The target is a DNA-binding NtrC family response regulator from Pseudoxanthomonas, possibly a single domain of it.

Target sequence: MEKVRRVLFVEDEPDIAEVVADALSSEGFEVCVAANGRDALELLHTGIPFDSVITDVSMPDGVSGIDVAHEAARLNPAAKIIVASGHQLGHLPQLPERFEFIPKPYRLMGLLNAIS

Starting minibinder: SEREARRILIRFARKLERESPRFEREFRRRLRELGVDLEKSSPVAIFRVARSLYRAARRRGDDEVASKARRFKDAVRLFLSDAEVREVQ

Predicted structure:
Amino acid sequence: MEKVRRVLFVEDEPDIAEVVADALSSEGFEVCVAANGRDALELLHTGIPFDSVITDVSMPDGVSGIDVAHEAARLNPAAKIIVASGHQLGHLPQLPERFEFIPKPYRLMGLLNAIS
Amino acid sequence: SEREARRILIRFARKLERESPRFEREFRRRLRELGVDLEKSSPVAIFRVARSLYRAARRRGDDEVASKARRFKDAVRLFLSDAEVREVQ
């Protein structure tokens, strides 16, 4: 039986989180949503193995998406790590080459391509 | 799939309508005026209805309708292809 792929989706905008999570679920992913960096870290630390993590860089609680991305990569070296930002890549802290950057506003197909 | 995308957008539209009867009235009126059917029309046509309503609400200072229209417009944009995004710019 094929393993269901799990995605951690970190997004502080509730509407976007709802619509994207529904769309990813309809494509067969198991999706966990975190509204901020603190909640994302809590989910990562529950032992749920995430195959992919999609996170915003800037979040309201002071825990950056980059911190979430690094922790996800530490916990699962094979995980696909996608960082979304309204800033151009040159304005972000240096990111590991394994992280994939997607500019906001993204489209659903861009997310699906990155985690597929 | 296109069917799943449409289902998600319709569900979200209905949620926004439940939050604001004024948005519901204005949105459905605009759909009728522009001849757009959420079940059958292209994502581009649906996006244009939402943007049209957003702009009109903004011009008259109706923050409630403008907020809902913007939220729906942004959700539809998530489902547009690259070509469709270029078409609406």
């Amino acid at each position: 039986m094929e393993k269901v792929r799990r995605v951690l989706f970190v997004e502080d905008e509730p509407d976007i989180a709802e619509v994207v999570a529904d769309a990813l679920s309809s494509e067969g992913f198991e999706v966990c949503v975190a509204a901020n960096g603190r909640d994302a870290l809590e989910l990562l630390h529950t032992g749920i193995p995430f195959d992919s993590v999609i996170t915003d860089v800037s979040m309201p609680d002071g825990v950056s998406g980059i911190d979430v991305a690094h922790e996800a990569a530490r916990l699962n070296p094979a995980a696909k790590i996608i960082v979304a930002s309204g800033h151009q890549l040159g304005h972000l802290p240096q990111l590991p080459e394994r992280f994939e950057f997607i500019p906001k506003p993204y489209r659903l197909m861009g997310l699906l391509n990155a985690i597929s | 799939s296109e069917r799943e995308a449409r289902r998600i957008l319709i569900r979200f539209a209905r949620k926004l309508e439940r939050e604001s009867p004024r948005f519901e009235r204005e949105f459905r009126r605009r759909l009728r005026e522009l001849g757009v059917d959420l079940e059958k029309s292209s994502p581009v046509a649906i996006f244009r209805v939402a943007r049209s309503l957003y702009r009109a609400a903004r011009r008259r200072g109706d923050d409630e309708v403008a907020s809902k229209a913007r939220r729906f417009k942004d959700a539809v944009r998530l489902f547009l292809s690259d070509a469709e995004v270029r078409e609406v710019q």

All structures and binding outcomes here were predicted by computation, and none was measured.

The first design made the change K15E in the binder's first helix, where Lys15 formed a salt bridge with the target's Glu18. It scored far below the starting design and yielded no reliable model of the complex. Reversing the charge probably turned attraction into repulsion at this acidic patch, and the start remained the current lead.

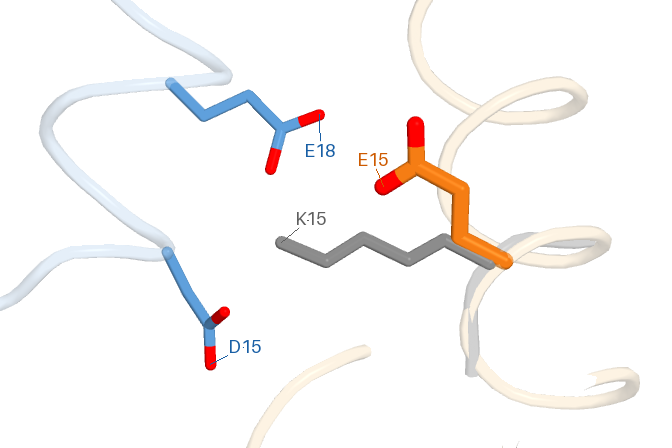
K15E near the target's Asp15 and Glu18, with the old side chain in gray, the new one in orange and target residues in blue. In every panel, a dashed line is a polar contact in that particular model; a bond that most other predictions lack is treated as absent in the text.

L78G altered the binder's fourth helix. Leu78 rested against the target's Val19, Val20 and Tyr106 and shared a backbone hydrogen bond with its Leu108. This design scored far below the lead and could not be placed on the target with confidence. Glycine likely left a hydrophobic hollow empty and may also have loosened the helix.

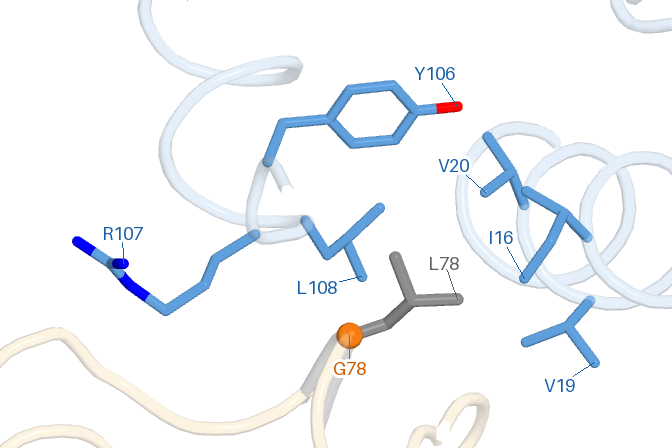
L78G, laid onto the earlier design's pose, with the target's Val19, Val20, Tyr106 and Leu108.

In the fifth helix, V85D replaced a valine that only grazed the target's Arg107. The design scored about level with the lead and was set aside. Asp85 lay against Arg107 and formed a salt bridge, but exposed charge pairs often gain little because water competes for both partners.

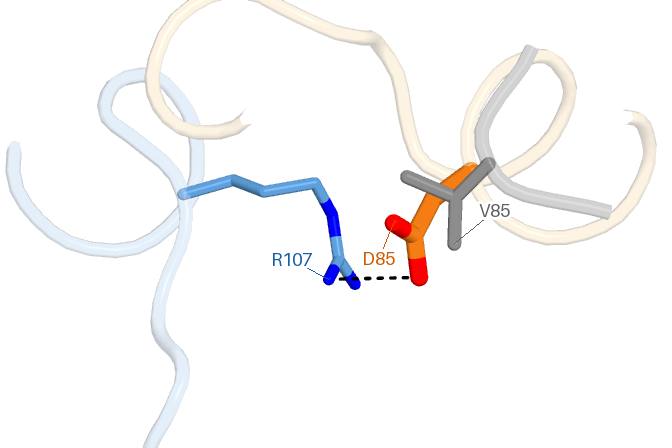
V85D beside the target's Arg107.

Glu4, in the first helix, leaned on the target's Ser26. With E4Q, the design scored much the same as the lead. Gln4 kept the contact and added a hydrogen bond to the Ser26 backbone, suggesting that this position did not depend on charge.

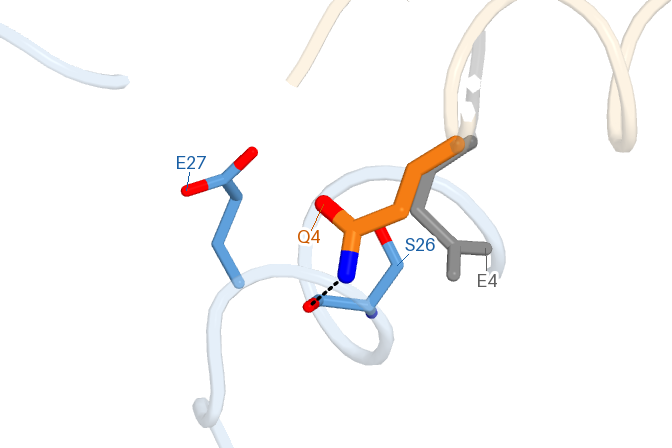
E4Q with the target's Ser26 and Glu27.

R11H changed a first-helix arginine that formed a salt bridge with the target's Asp22. The result was essentially a tie. His11 merely brushed the target's Glu18, but the binder's Arg7 now paired with Asp22, and its Lys15 with the target's Asp15. These neighboring positive charges may have covered the loss.

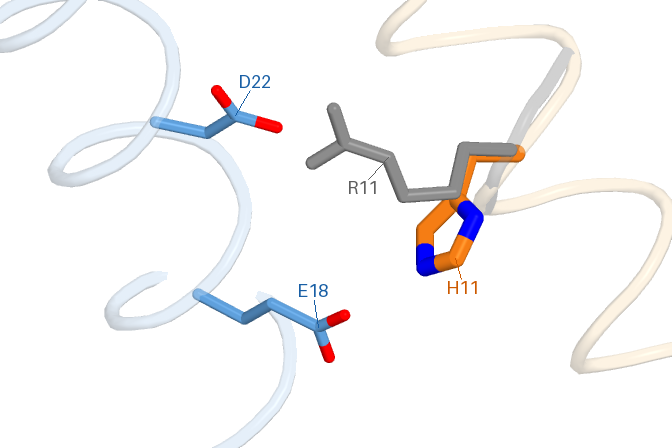
R11H near the target's Glu18 and Asp22.

E17A replaced a first-helix glutamate that had no consistent contact with the target. This design scored above the start and became the current lead. Ala17 made no consistent contact either, and the binder's Ser1 lost a backbone hydrogen bond to the target's Glu27, so the contacts did not explain the gain. Alanine may have steadied the helix, or one less negative charge may have suited the acidic target.

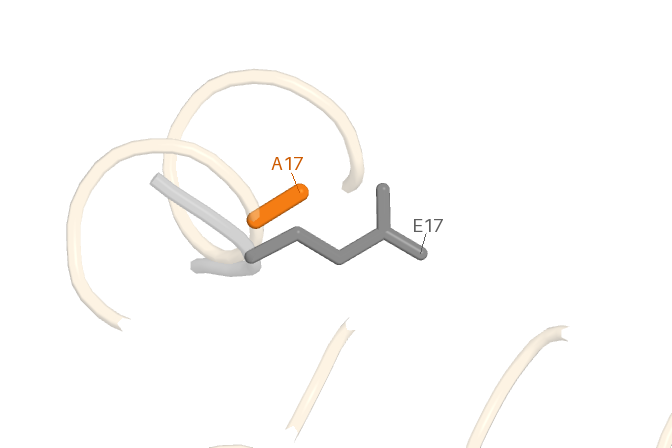
E17A, with no target residue close enough to draw.

On this new background, R11K revisited the arginine paired with the target's Asp22. It scored on a par with the lead, so arginine stayed. Lys11 preserved the salt bridge, while the binder's Arg77 gained a hydrogen bond to the backbone of the target's Pro105. Position 11 appeared tolerant, having accepted both histidine and lysine.

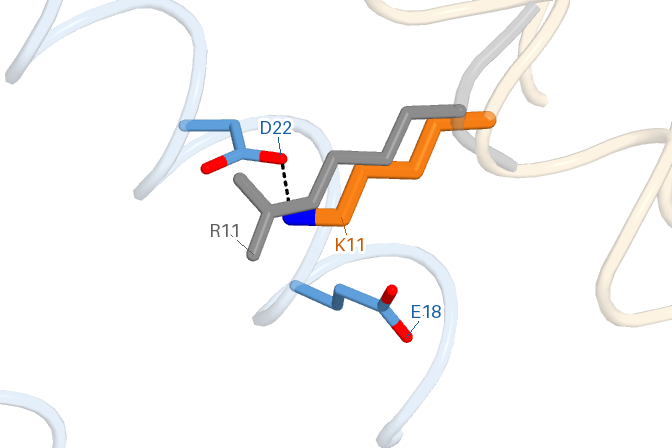
R11K near the target's Glu18 and Asp22.

L78W put tryptophan in place of the leucine lying against the target's Val19, Val20 and Tyr106. The design scored far below the current lead. Trp78 kept the backbone bond and touched the target's Ile16, Val20, Tyr106, Arg107, Leu108 and Leu111, but lost Val19. The large ring probably fitted the hollow poorly, a reminder that wider contact need not mean better packing.

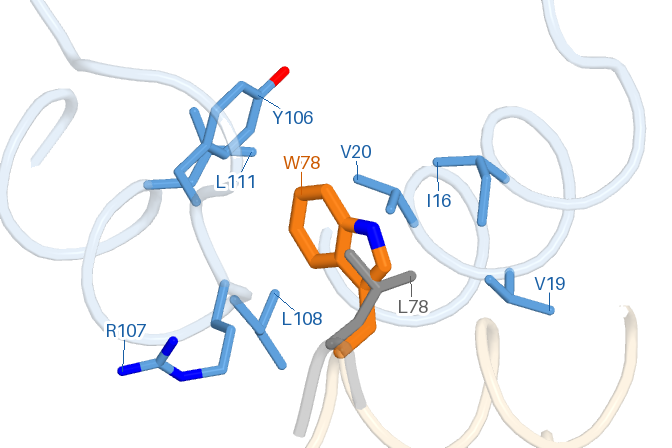
L78W among the target's Ile16, Val19, Val20, Tyr106, Arg107, Leu108 and Leu111.

F12Y added a hydroxyl to a first-helix ring that sat against the target's Asp15 and Val19. It scored below the lead. Tyr12 retained both contacts and hydrogen-bonded to Asp15, while the binder's Glu4 came close to the target's like-charged Glu27. That repulsion, or the cost of stripping water from the hydroxyl, may have outweighed the new bond.

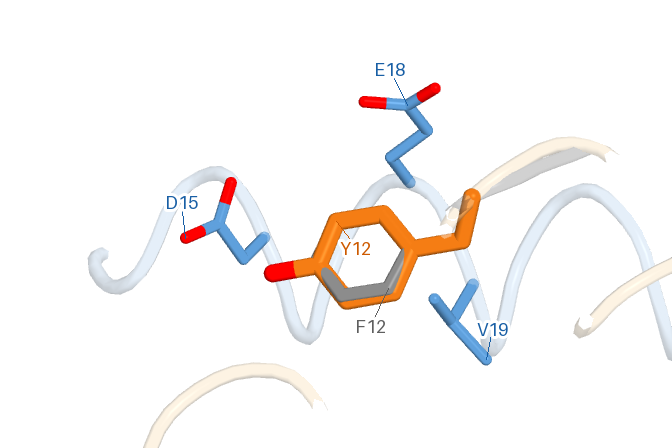
F12Y with the target's Asp15, Glu18 and Val19.

One helical turn away, I8R replaced an isoleucine nestled against the target's Asp22 and Ala23. Far below the lead was where this design scored, and no dependable binding arrangement emerged. Although Asp22 offered an opposite charge, the spot probably needed compact nonpolar packing that a long, charged arginine could not supply.

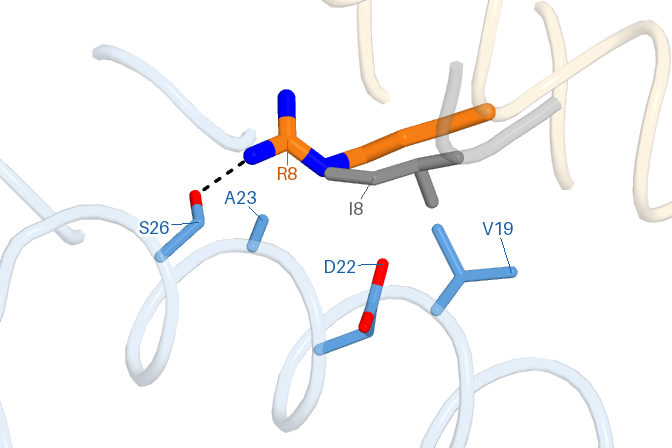
I8R with the target's Val19, Asp22, Ala23 and Ser26.

R77Y changed a fourth-helix arginine that touched the target's Pro105 and lay near its Arg107, another positive charge. The design scored above the current lead and took its place, carrying E17A along. Tyr77 packed against both Pro105 and Arg107. The change likely relieved repulsion while offering a flat ring, a good partner for proline and arginine alike.

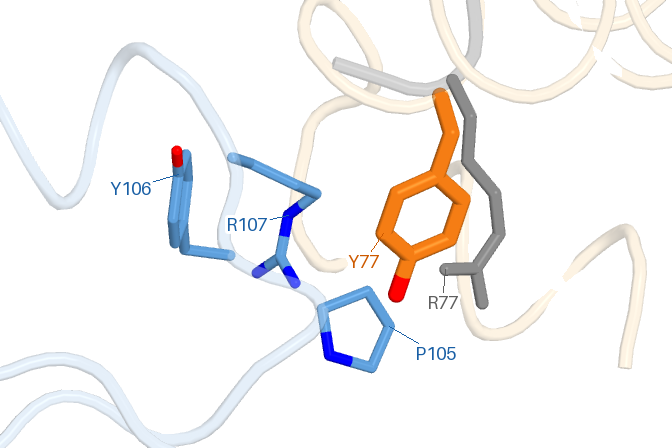
R77Y with the target's Pro105, Tyr106 and Arg107.

R60A shortened a third-helix residue that had no lasting contact with the target. It scored about even with the new lead and was not kept. Ala60 also stayed clear of the target, and a salt bridge appearing between the binder's Arg7 and the target's Asp22 brought no evident benefit.

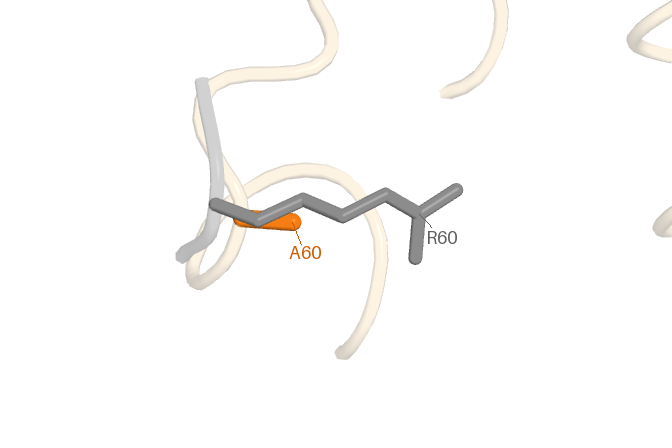
R60A, with no target residue near enough to show.

At the binder's amino terminus, S1Q replaced a serine that now hardly reached the target's Glu27. The design scored neither above nor below the lead to any clear degree. Gln1 made the same faint contact, as might be expected of a loose chain end.

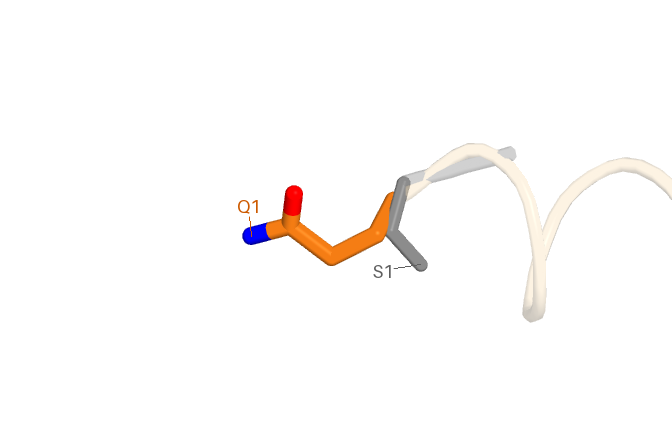
S1Q, with no target residue within drawing range.

L80Y lay in the loop after the fourth helix, where the backbone of Leu80 hydrogen-bonded to the target's Arg107. This design scored below the lead. Tyr80 kept the bond and added packing on Arg107, but the binder's Phe79 lost contact with the target's Ala23. The ring may have nudged its neighbor out of a more useful position.

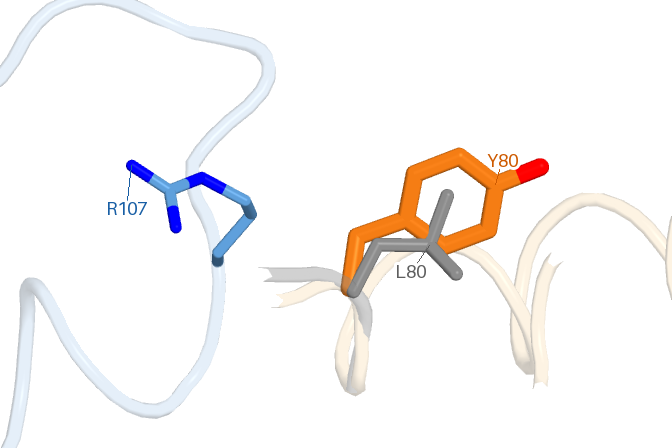
L80Y beside the target's Arg107.

L78I swapped the leucine against the target's Val19, Val20 and Tyr106 for its isomer. The two designs scored about alike, and leucine was retained. Ile78 kept both valine contacts and the backbone bond, and traded Tyr106 for packing on the target's Ile16 and Leu108. A nonpolar side chain of the same size apparently filled the hollow comparably.

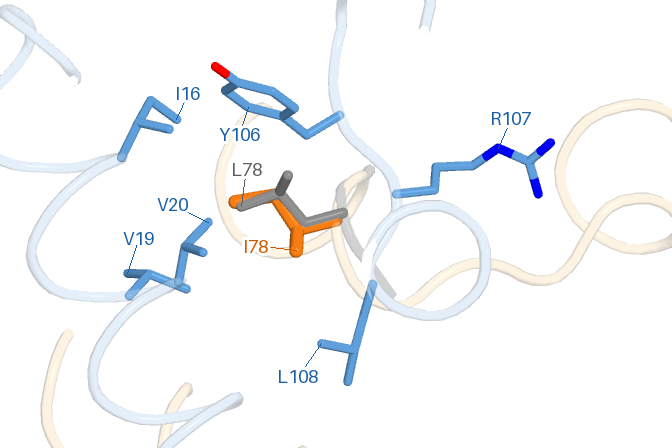
L78I among the target's Ile16, Val19, Val20, Tyr106 and Leu108.

D82E lengthened a fifth-helix aspartate that formed a salt bridge with the target's Arg107. The design scored roughly equal to the lead. Glu82 scarcely met Arg107, and the binder's Tyr77 also lost its packing there. Like V85D, this suggested that a salt bridge to Arg107 contributed little.

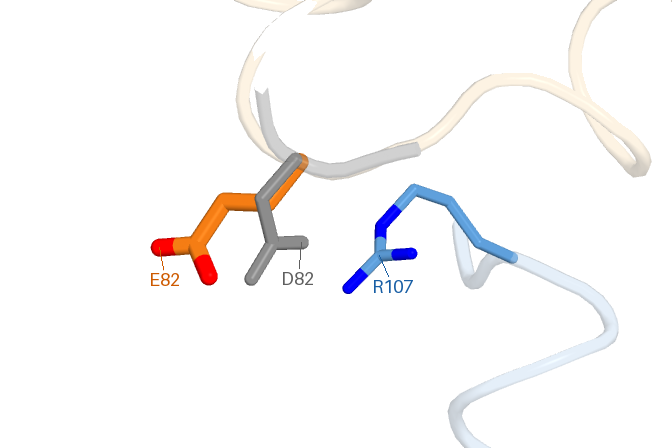
D82E beside the target's Arg107.

L80A trimmed the loop leucine whose backbone bonded to the target's Arg107. It scored far below the current lead. Ala80 lost the hydrogen bond and kept only a glancing contact. Alanine has the same backbone groups, so the leucine side chain probably helped hold the loop in shape, a job that neither alanine nor tyrosine seemed to do as well.

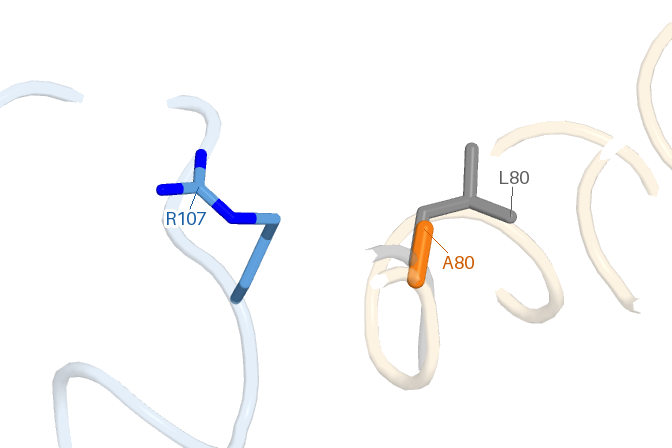
L80A beside the target's Arg107.

L78Y placed tyrosine where leucine met the target's Val19, Val20 and Tyr106. This design scored below the lead. Tyr78 kept the backbone bond and touched the target's Ile16, Val20 and Tyr106 but, like tryptophan, lost Val19. The hollow seemed better suited to branched aliphatic side chains than to these rings.

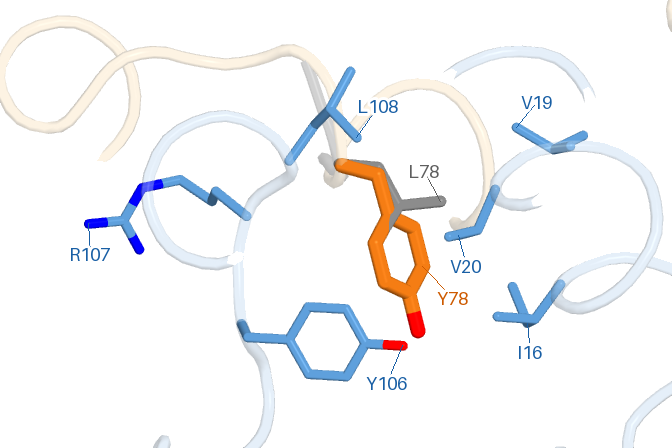
L78Y among the target's Ile16, Val19, Val20, Tyr106 and Leu108.

The best design overall was therefore E17A/R77Y, which scored above the start and had a confidently predicted interface.

Final sequence: SEREARRILIRFARKLARESPRFEREFRRRLRELGVDLEKSSPVAIFRVARSLYRAARRRGDDEVASKARRFKDAVYLFLSDAEVREVQ

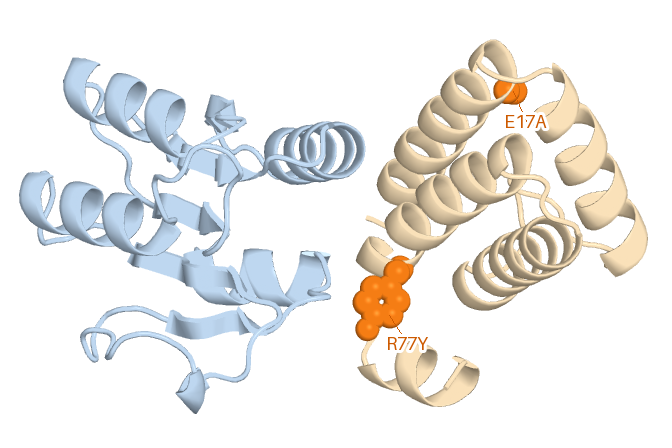
The whole final complex, with the target in pale blue, the binder in pale orange and the changed side chains as orange spheres.

Taken together, the predictions favored a closely fitted nonpolar core, with the binder's Ile8, Phe12, Leu78 and Phe79 covering the target's Val19, Val20, Ala23, Tyr106 and Leu108. Position 78 did best with leucine or isoleucine, position 8 preferred isoleucine to arginine, and position 12 preferred phenylalanine to tyrosine. Phe79 was never varied. The backbones of binder residues 78 and 80 bonded to the target's Leu108 and Arg107, and leucine was the favored side chain at 80.

Around that core, the predictions favored positive charge toward the target's Asp15, Glu18 and Asp22, notably the binder's Lys15, supported by Arg11 and the untested Arg71. They also favored tyrosine at binder position 77, against the target's Pro105 and Arg107, and alanine at 17, away from the interface. Binder positions 1, 4, 11, 60, 82 and 85 tolerated the changes tried. The choices to avoid were negative charge at 15, arginine at 8 or 77, glycine or large rings at 78, alanine or tyrosine at 80, and an added hydroxyl at 12.